Replacements in an antibody Fv modeled against a PepSY domain-containing protein

The target is a PepSY domain-containing protein, with this sequence: MNKLIAALLISTATLSAAAHAEDELCNVPKSEWQTQDALEQAVKEKGWEVRKIKVDEGCYEVYAKDDKGERVEAYFNPKSFEIVKMQD

The starting Fv, numbered sequentially along each chain, is: VH: EVQLVESGGGLVQPKGSLKLSCAASGFTISSSTMNWVRQAPGKGLEWVARIKSKNDDYATYYADSVKDRFTISRDDSQSMLYLQMNNLKTEDTAMYYCVRKAWPKGSYGWGQPKHYWGQGTLVTVSA VL: DIQMTQSTSSLSASLGDRVTISCRASQDIFTSVNWYQQKPDGTVKVLIYYTKNLSSGVPSRFSGSGSGTDYSLTISNLEQEDIATYFCQQRYDDPYTFGGGTKLEIK

This is the structural model for those sequences.
């Protein structure tokens, strides 16, 4: 009996994106959000030069120049700070 | 199929009031950010108001041109979006559209965003 | 608010032509521009996101470009169904303002 394997499969299945539309890119309860200042520091530690941070799509949306000087626009999960989507 | 159907437009005198409705179907409105966009006759598009989803405490945003006169609201249980328009002016004459943005999600991540527009409802403010 | 200016309000062209529609922002908008098509019946759809990315189902004869304050939409090999009014919109800063539109007619 492999309850850990079943839990991992259930977790992966529930985290897998279904082939359907979502209205917002991030769906994190506001009580779980980290601060914008914490994100700004995390992004600067990536070597990015932050131009603007705003809230959109249920995410933090960052306009910046990356560590190579390229313009980037990226959506960050407001809890984990993982990049959800990036435009070049 | 996503459908947005606006209603409640008509002829109204200056300083009058009107309430627009948008009936939504084919998606879960409670998780959606919803918008009103208008177009005056022979003019361009103008964003009017936005209301965020339940997860964002239904936060509302307004264009300066309508701030303090218009109120956006929603009833998620009936899948309805509303725009209460007070103290109407002739410059509020326009076709009013209900707009939803969505992010299609495929097997390998997020696709390009899609916008869904209703057919509009006409508001005419004339003495 | 950021103003978006489409200096050409009306444009006539022949089938098969290459047409470019311009849009200028009142400040740098960091390539955050969408393009919309409004058909004569009033229906609106998005053609392009973030300056150059085509929406699903949009023909490859449509393309977008630009940076800073200056942006454009190009239609190559113009077809009859391209009769429409075209709007740019900045999404860099609230409120997300639109240009005045460019009405495209086929000669």
């Amino acid at each position: 009996m492999n309850k850990l394997i079943a839990a991992l499969l259930i977790s992966t299945a529930t985290l897998s994106a279904a082939a359907h539309a979502e209205d917002e890119l991030c769906n994190v309860p506001k009580s779980e959000w980290q601060t914008q200042d914490a994100l700004e520091q995390a992004v600067k530690e990536k070597g990015w030069e932050v131009r603007k941070i705003k809230v959109d799509e249920g995410c933090y949306e960052v306009y910046a120049k990356d560590d190579k000087g390229e313009r980037v626009e990226a959506y960050f999960n407001p809890k984990s700070f993982e990049i959800v989507k990036m435009q070049d | 199929e996503v459908q947005l159907v606006e209603s409640g437009g008509g002829l109204v005198q200056p300083k009058g009031s009107l309430k627009l409705s948008c009936a939504a179907s084919g998606f879960t409105i409670s998780s959606s950010t919803m918008n009103w966009v208008r177009q005056a006759p022979g003019k361009g598009l103008e964003w009017v108001a936005r209301i965020k989803s339940k997860n964002d405490d239904y936060a509302t945003y307004y264009a300066d041109s309508v701030k303090d006169r218009f109120t956006i609201s929603r009833d998620d249980s009936q899948s309805m979006l509303y725009l209460q328009m007070n103290n109407l002016k002739t410059e509020d004459t326009a076709m009013y559209y209900c707009v939803r943005k969505a992010w299609p999600k495929g097997s390998y991540g997020w696709g390009q965003p899609k916008h869904y527009w209703g057919q509009g409802t006409l508001v005419t403010v004339s003495a | 608010d950021i103003q978006m200016t489409q200096s050409t309000s009306s444009l006539s062209a022949s089938l098969g032509d290459r047409v470019t529609i311009s849009c200028r922002a009142s400040q740098d908008i960091f390539t955050s521009v969408n393009w919309y098509q409004q058909k004569p019946d009033g229906t609106v759809k998005v053609l392009i996101y973030y300056t150059k990315n085509l929406s699903s189902g949009v023909p490859s004869r449509f393309s977008g470009s630009g940076s800073g304050t200056d942006y454009s939409l190009t239609i190559s090999n113009l077809e009859q169904e391209d009769i429409a009014t075209y709007f740019c919109q900045q999404r860099y800063d609230d409120p997300y303002t639109f240009g005045g539109g460019t009405k495209l007619e086929i000669k």

All structures and binding changes here come from a computational model of the interface, not from measurement.

The first mutant is light-chain Ser32Phe + Arg91Tyr, and its predicted effect on binding is severely detrimental. In the starting design, Ser32 in CDR-L1 lies against target Tyr63 and hydrogen-bonds to it, while Arg91 in CDR-L3 makes a backbone hydrogen bond with target Lys54. The mutant has no reliable docking, so its contacts cannot be read. Two aromatic rings may crowd this patch, but the blame cannot be divided between them. The starting design stays.

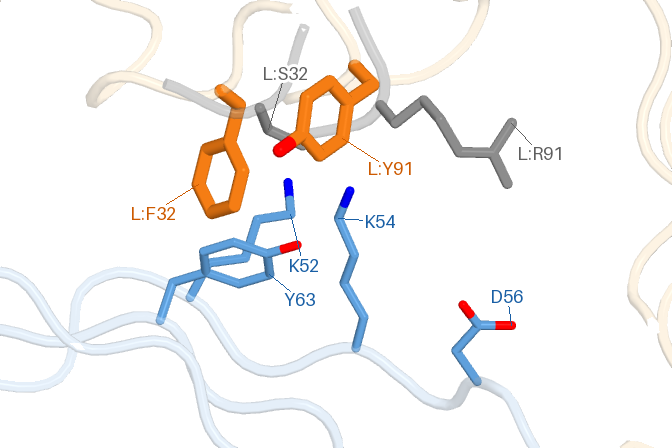
Light-chain Ser32Phe + Arg91Tyr near target Lys52, Lys54, Asp56 and Tyr63, with old side chains gray, new ones orange and target residues blue. These views use one predicted model apiece and draw its polar contacts as dashes; the discussion ignores those that don't recur across predictions.

Where light-chain Ser32Val is made alone, predicted affinity slips. Again the model cannot place the antibody with confidence. Valine trades serine's hydroxyl for a branched, nonpolar group, which suggests that the site beside target Tyr63 prefers something small that can hydrogen-bond. Ser32 is retained.

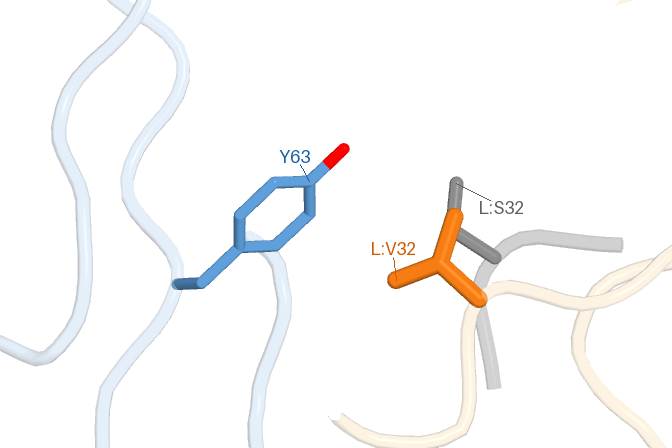
Light-chain Ser32Val beside target Tyr63.

Light-chain Arg91Lys, as modeled, appears to leave binding essentially unaffected. Lysine makes the same backbone hydrogen bond with target Lys54, and elsewhere heavy-chain Ser31 gains a hydrogen bond to target Asp23. A contact made through the backbone can plausibly survive a swap between long, positive side chains. With no advantage shown, Arg91 stays.

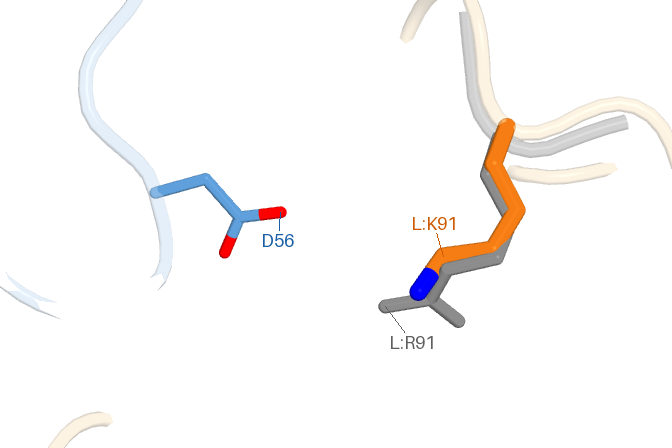
Light-chain Arg91Lys near target Asp56.

Carrying heavy-chain Ala102Lys + Lys105Trp, the antibody is expected to bind much like the best design so far. Both CDR-H3 positions originally only graze the target. Now Lys102 forms a salt bridge with target Asp23, and Trp105 rests on target Ala17 and Ala21. However, heavy-chain Trp103 loses its backbone hydrogen bond to target Glu22, and light-chain Phe30 leaves target Ala64. Gains and losses may cancel, so attractive new contacts need not mean progress. Neither replacement is kept.

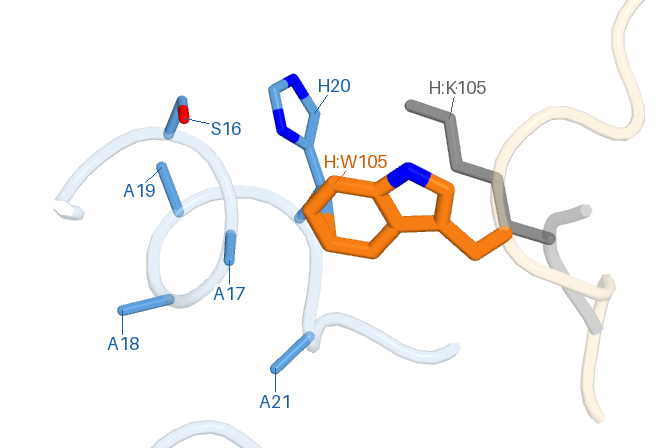
Heavy-chain Lys105Trp beside the target stretch from Ser16 to Ala21.

For light-chain Asp28Leu, the computed verdict on binding is much worse. Asp28 in CDR-L1 forms salt bridges with target Arg51 and Arg71, and with leucine no dependable complex emerges. A greasy side chain is probably ill suited to this charged spot, although this mutant cannot separate the cost of adding it from that of removing the charge. Asp28 remains.

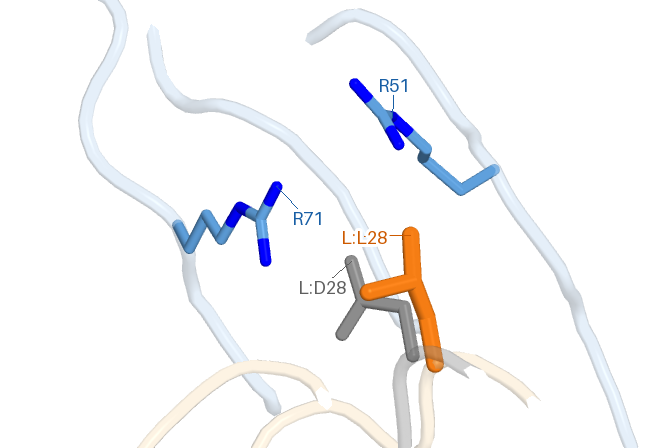
Light-chain Asp28Leu with target Arg51 and Arg71.

The predicted effect of heavy-chain Lys101Asn is strongly unfavorable. Lys101 reaches from CDR-H3 to form a salt bridge with target Glu57, whereas the mutant's placement is too uncertain to interpret. Asparagine is both shorter and uncharged, so the loss could reflect reach, charge or both. The lysine is kept.

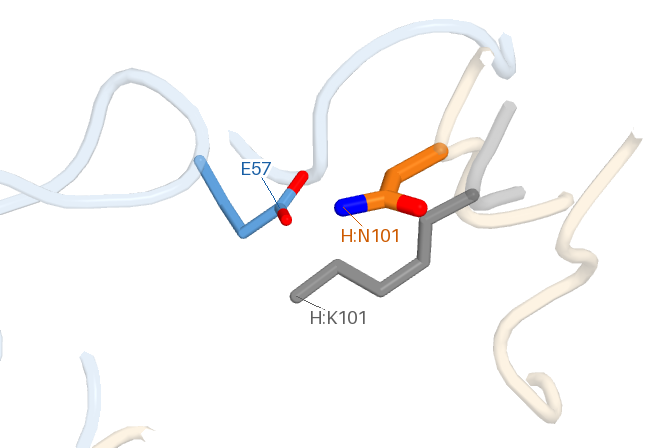
Heavy-chain Lys101Asn and target Glu57.

With light-chain Asp93Thr, modeled affinity falls steeply. Asp93 in CDR-L3 pairs with target Lys52, and the threonine version yields no trustworthy arrangement. A hydroxyl cannot supply a carboxylate's negative charge, which this lysine-bearing target strand seems to favor. The starting design is still the best design so far.

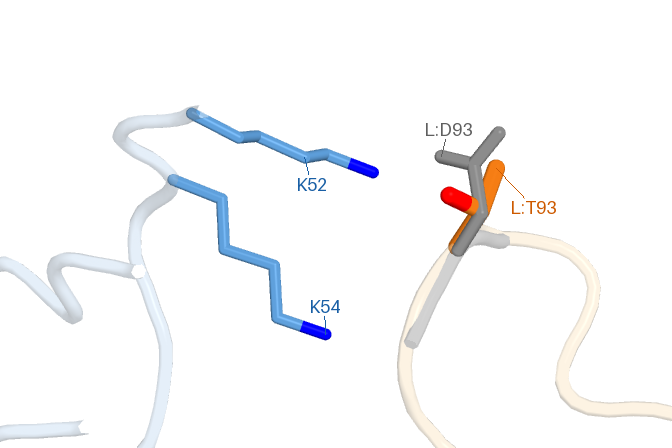
Light-chain Asp93Thr near target Lys52 and Lys54.

Modeling heavy-chain Phe27Asn suggests that it enhances binding. Phe27 in CDR-H1 only brushes target Asp23, while asparagine hydrogen-bonds to target Glu22. The surroundings shift too: heavy-chain Ser32 and Arg100 let go of target Asp23, heavy-chain Ser31 settles against it, and heavy-chain Asn55 gains a hydrogen bond to target Glu24. An amide suits this acidic loop, but amid such reshuffling the gain cannot be pinned on its bond. This mutant becomes the best design so far.

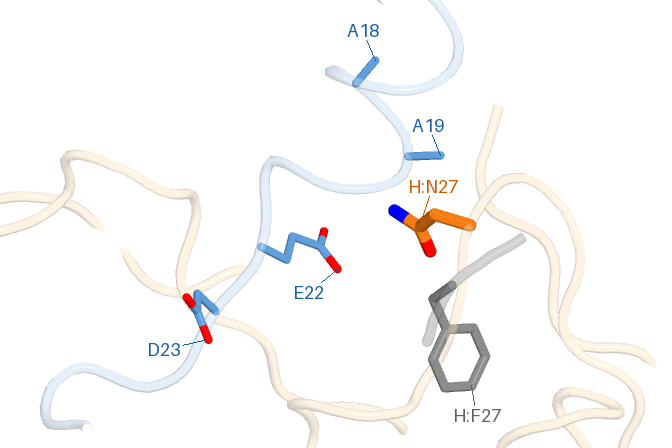
Heavy-chain Phe27Asn with target Ala18, Ala19, Glu22 and Asp23.

With heavy-chain Lys52His added, the antibody is predicted to bind better than the best design so far. In that design, Lys52 in CDR-H2 hydrogen-bonds to the backbone of target Val55 and forms a salt bridge with target Asp56. Histidine makes only glancing contact with either, while light-chain Asp93 gains packing against target Lys52. These contacts do not readily explain an improvement, though burying a charge can cost more than its salt bridge repays. His52 is carried forward.

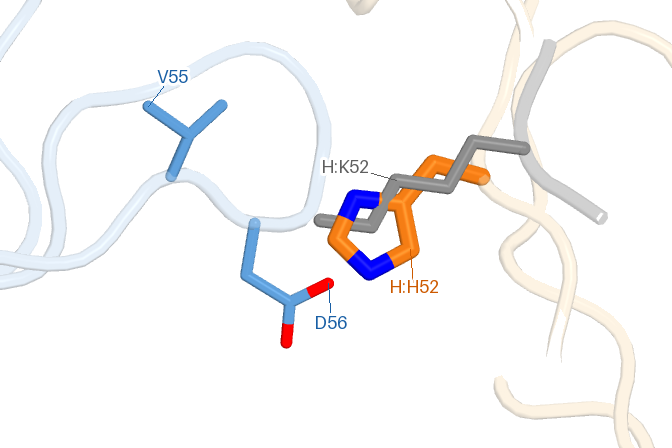
Heavy-chain Lys52His beside target Val55 and Asp56.

After heavy-chain Asn55Ser, the binding prediction holds steady. Asn55 in CDR-H2 hydrogen-bonds to target Glu24 and Asn27 and to the backbone of target Cys26. The shorter serine keeps only the bond to Glu24. The others may be worth little, as is common when water can take their place. Asn55 stays.

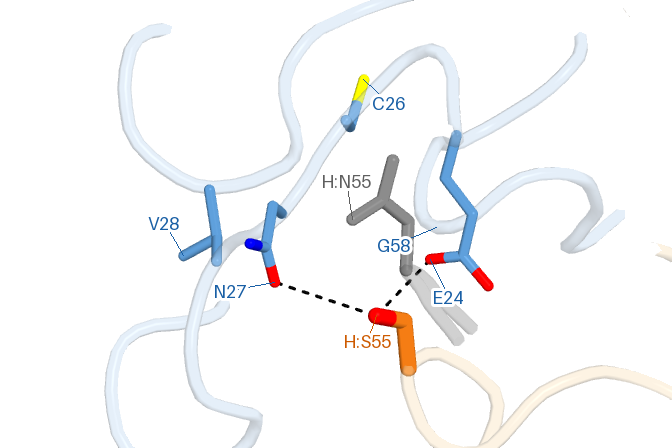
Heavy-chain Asn55Ser among target Glu24, Cys26, Asn27 and Val28.

The combined effect of heavy-chain Gly111Ser + light-chain Asp28Gly on predicted binding is neutral. Gly111 in CDR-H3 has a backbone hydrogen bond with target Lys85, and Asp28 at this stage pairs with target Arg71. Neither new residue holds a lasting contact, although heavy-chain Ser31 gains hydrogen bonds with target Asp23 and Glu24. The Asp28 charge therefore looks dispensable here. The earlier trouble with leucine may reflect its nonpolar bulk, but the background and the accompanying replacement also differ. The pair is set aside.

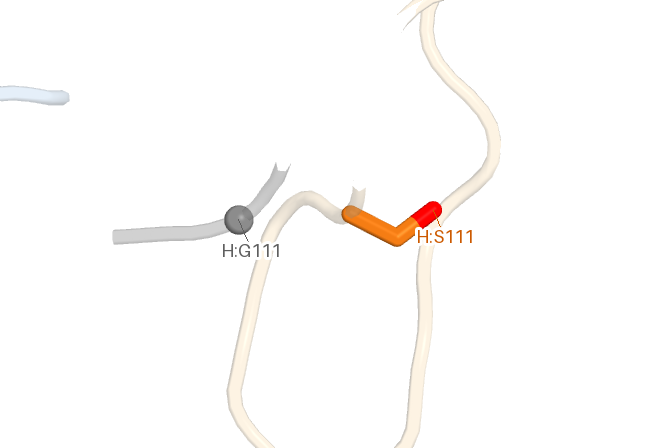
Heavy-chain Gly111Ser, with no target residue near enough to draw.

When light-chain Asn53Ser is introduced, computed affinity is preserved. Asn53 in CDR-L2 just skims target Gln87, and serine makes no consistent contact. Shortening a polar side chain at the rim probably gives up very little. The best design so far is unchanged.

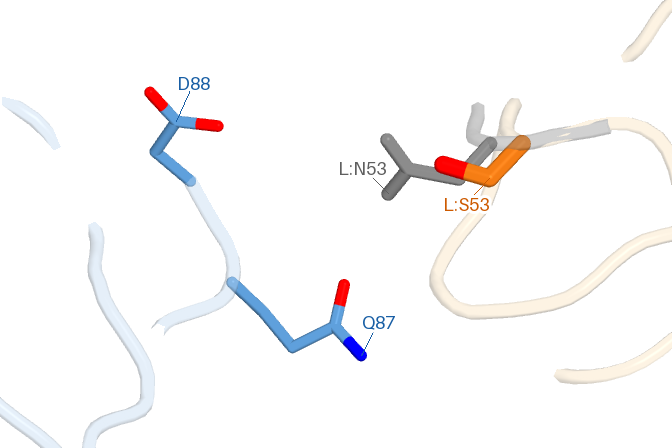
Light-chain Asn53Ser near target Gln87 and Asp88.

Heavy-chain Gly109Asn appears in the model to make little difference to binding. Gly109 in CDR-H3 scarcely meets target Lys85, and the added amide finds no stable partner, though neighboring heavy-chain Trp110 picks up contact with target Val84. The loop seems to accommodate the side chain without using it, and Gly109 is retained.

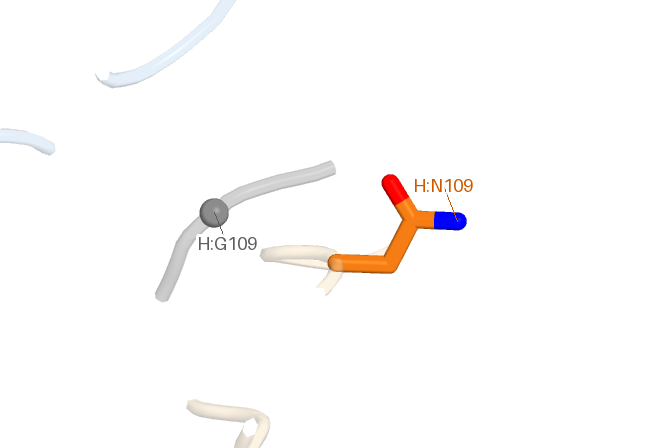
Heavy-chain Gly109Asn, with the old binder overlaid on the new pose and no target residue within drawing range.

Carrying heavy-chain Asn27Phe + Lys105Arg, the antibody is expected to outperform the best design so far. By now Asn27 has no persistent target contact, and the restored phenylalanine has none either. In CDR-H3, Lys105 lightly touches target Ala21 and Asp23, whereas arginine packs against Ala21, makes a backbone hydrogen bond with it and forms a salt bridge with Asp23. Elsewhere, heavy-chain Thr33 gains a hydrogen bond to target Glu24, and heavy-chain His52 settles on target Val55. Arginine's broad, positive tip is a plausible source of the gain, but it is not tested alone. Both replacements are adopted, undoing Phe27Asn.

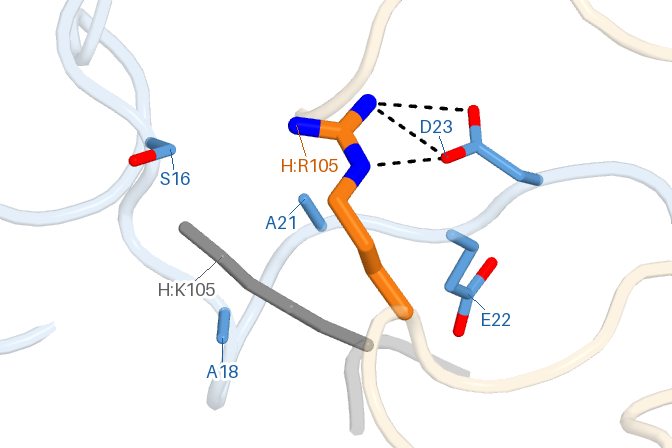
Heavy-chain Lys105Arg near target Ala21, Glu22 and Asp23, with the old binder overlaid on the new pose.

For heavy-chain Gly111Pro, the modeled verdict is improved binding. Gly111 now only grazes target Lys85. Proline makes a backbone hydrogen bond to it and lays its ring against target Leu25, while heavy-chain Trp110 gains packing on target Ile83 and Lys85. This apparently outweighs losses that include the salt bridge between heavy-chain Lys101 and target Glu57. Proline may stiffen CDR-H3 in a useful shape while adding nonpolar surface, which serine would not do. Pro111 is carried forward.

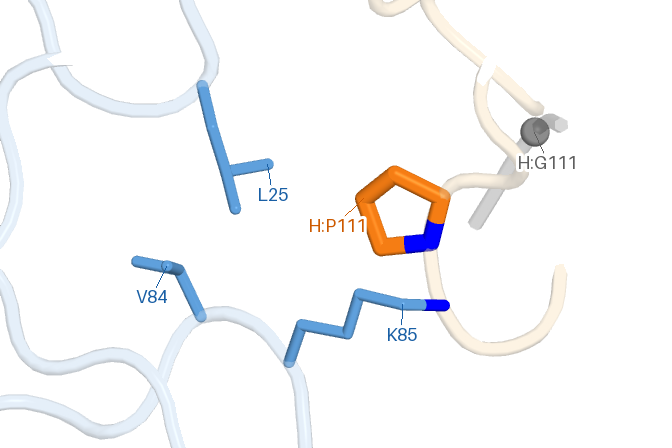
Heavy-chain Gly111Pro with target Leu25, Val84 and Lys85.

The effect of light-chain Lys52Ser is predicted to be neutral. This CDR-L2 lysine, which forms a salt bridge with target Asp88 in the starting design, now hardly reaches it. Serine has no regular contact, and heavy-chain Tyr116 gains a hydrogen bond to target Glu22. The peripheral charge seems to contribute little, and the replacement is not adopted.

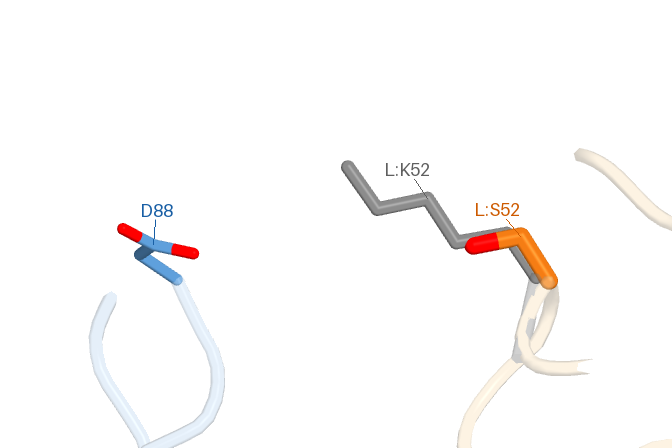
Light-chain Lys52Ser near target Asp88.

Where heavy-chain Tyr108Thr is made, expected affinity stays about level. Neither side chain at this CDR-H3 position engages the target consistently, which probably explains the tolerance. Target Arg71 merely changes partners, gaining a salt bridge with light-chain Asp28 and losing contact with light-chain Thr31. Tyr108 stays.

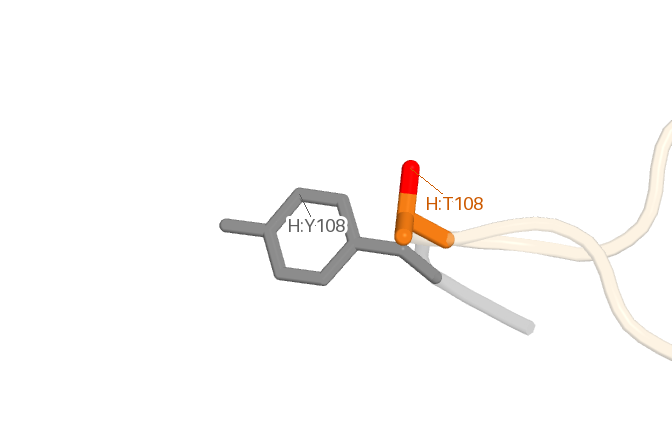
Heavy-chain Tyr108Thr, with no target residue close enough to appear.

The best design overall is the starting Fv with heavy-chain Lys52His + Lys105Arg + Gly111Pro. It is predicted to bind far better than the start, through a confidently modeled interface. Its sequence is: VH: EVQLVESGGGLVQPKGSLKLSCAASGFTISSSTMNWVRQAPGKGLEWVARIHSKNDDYATYYADSVKDRFTISRDDSQSMLYLQMNNLKTEDTAMYYCVRKAWPRGSYGWPQPKHYWGQGTLVTVSA VL: DIQMTQSTSSLSASLGDRVTISCRASQDIFTSVNWYQQKPDGTVKVLIYYTKNLSSGVPSRFSGSGSGTDYSLTISNLEQEDIATYFCQQRYDDPYTFGGGTKLEIK

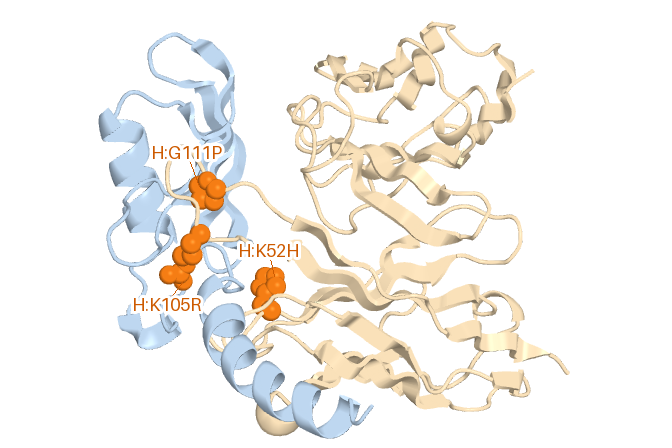
The final complex, with the target pale blue, the binder pale orange and side chains that differ from the start as orange spheres.

Against the target's strands, the predictions favor small, polar light-chain Ser32 at target Tyr63 and acidic light-chain Asp93 at target Lys52. Light-chain Phe30 and Tyr92 supply aromatic packing around target Tyr63, though neither is varied here. Light-chain position 91 contacts target Lys54 through backbone hydrogen bonding and accepts arginine or lysine.

On the heavy chain, the predictions favor long, positive Lys101 beside target Glu57, histidine over lysine at position 52 against target Val55, and Pro111 against target Leu25. Arg105 belongs to a favorable pair, although its final contact is only packing on target Ala21. Among the unvaried heavy-chain residues, Thr33 and Ser53 offer hydroxyls to target Glu24, Trp103 covers target Leu25 and Glu57, and Trp110 spans target Ile83 to Met86.

The predictions argue against nonpolar bulk at light-chain positions 28 and 32, and against shortening and neutralizing heavy-chain Lys101 or removing the charge of light-chain Asp93. They show little to gain from the replacements tried at light-chain positions 52 and 53 or heavy-chain positions 55, 108 and 109. Overall, they favor keeping the sensitive polar contacts while fitting the heavy-chain loops more closely to the target.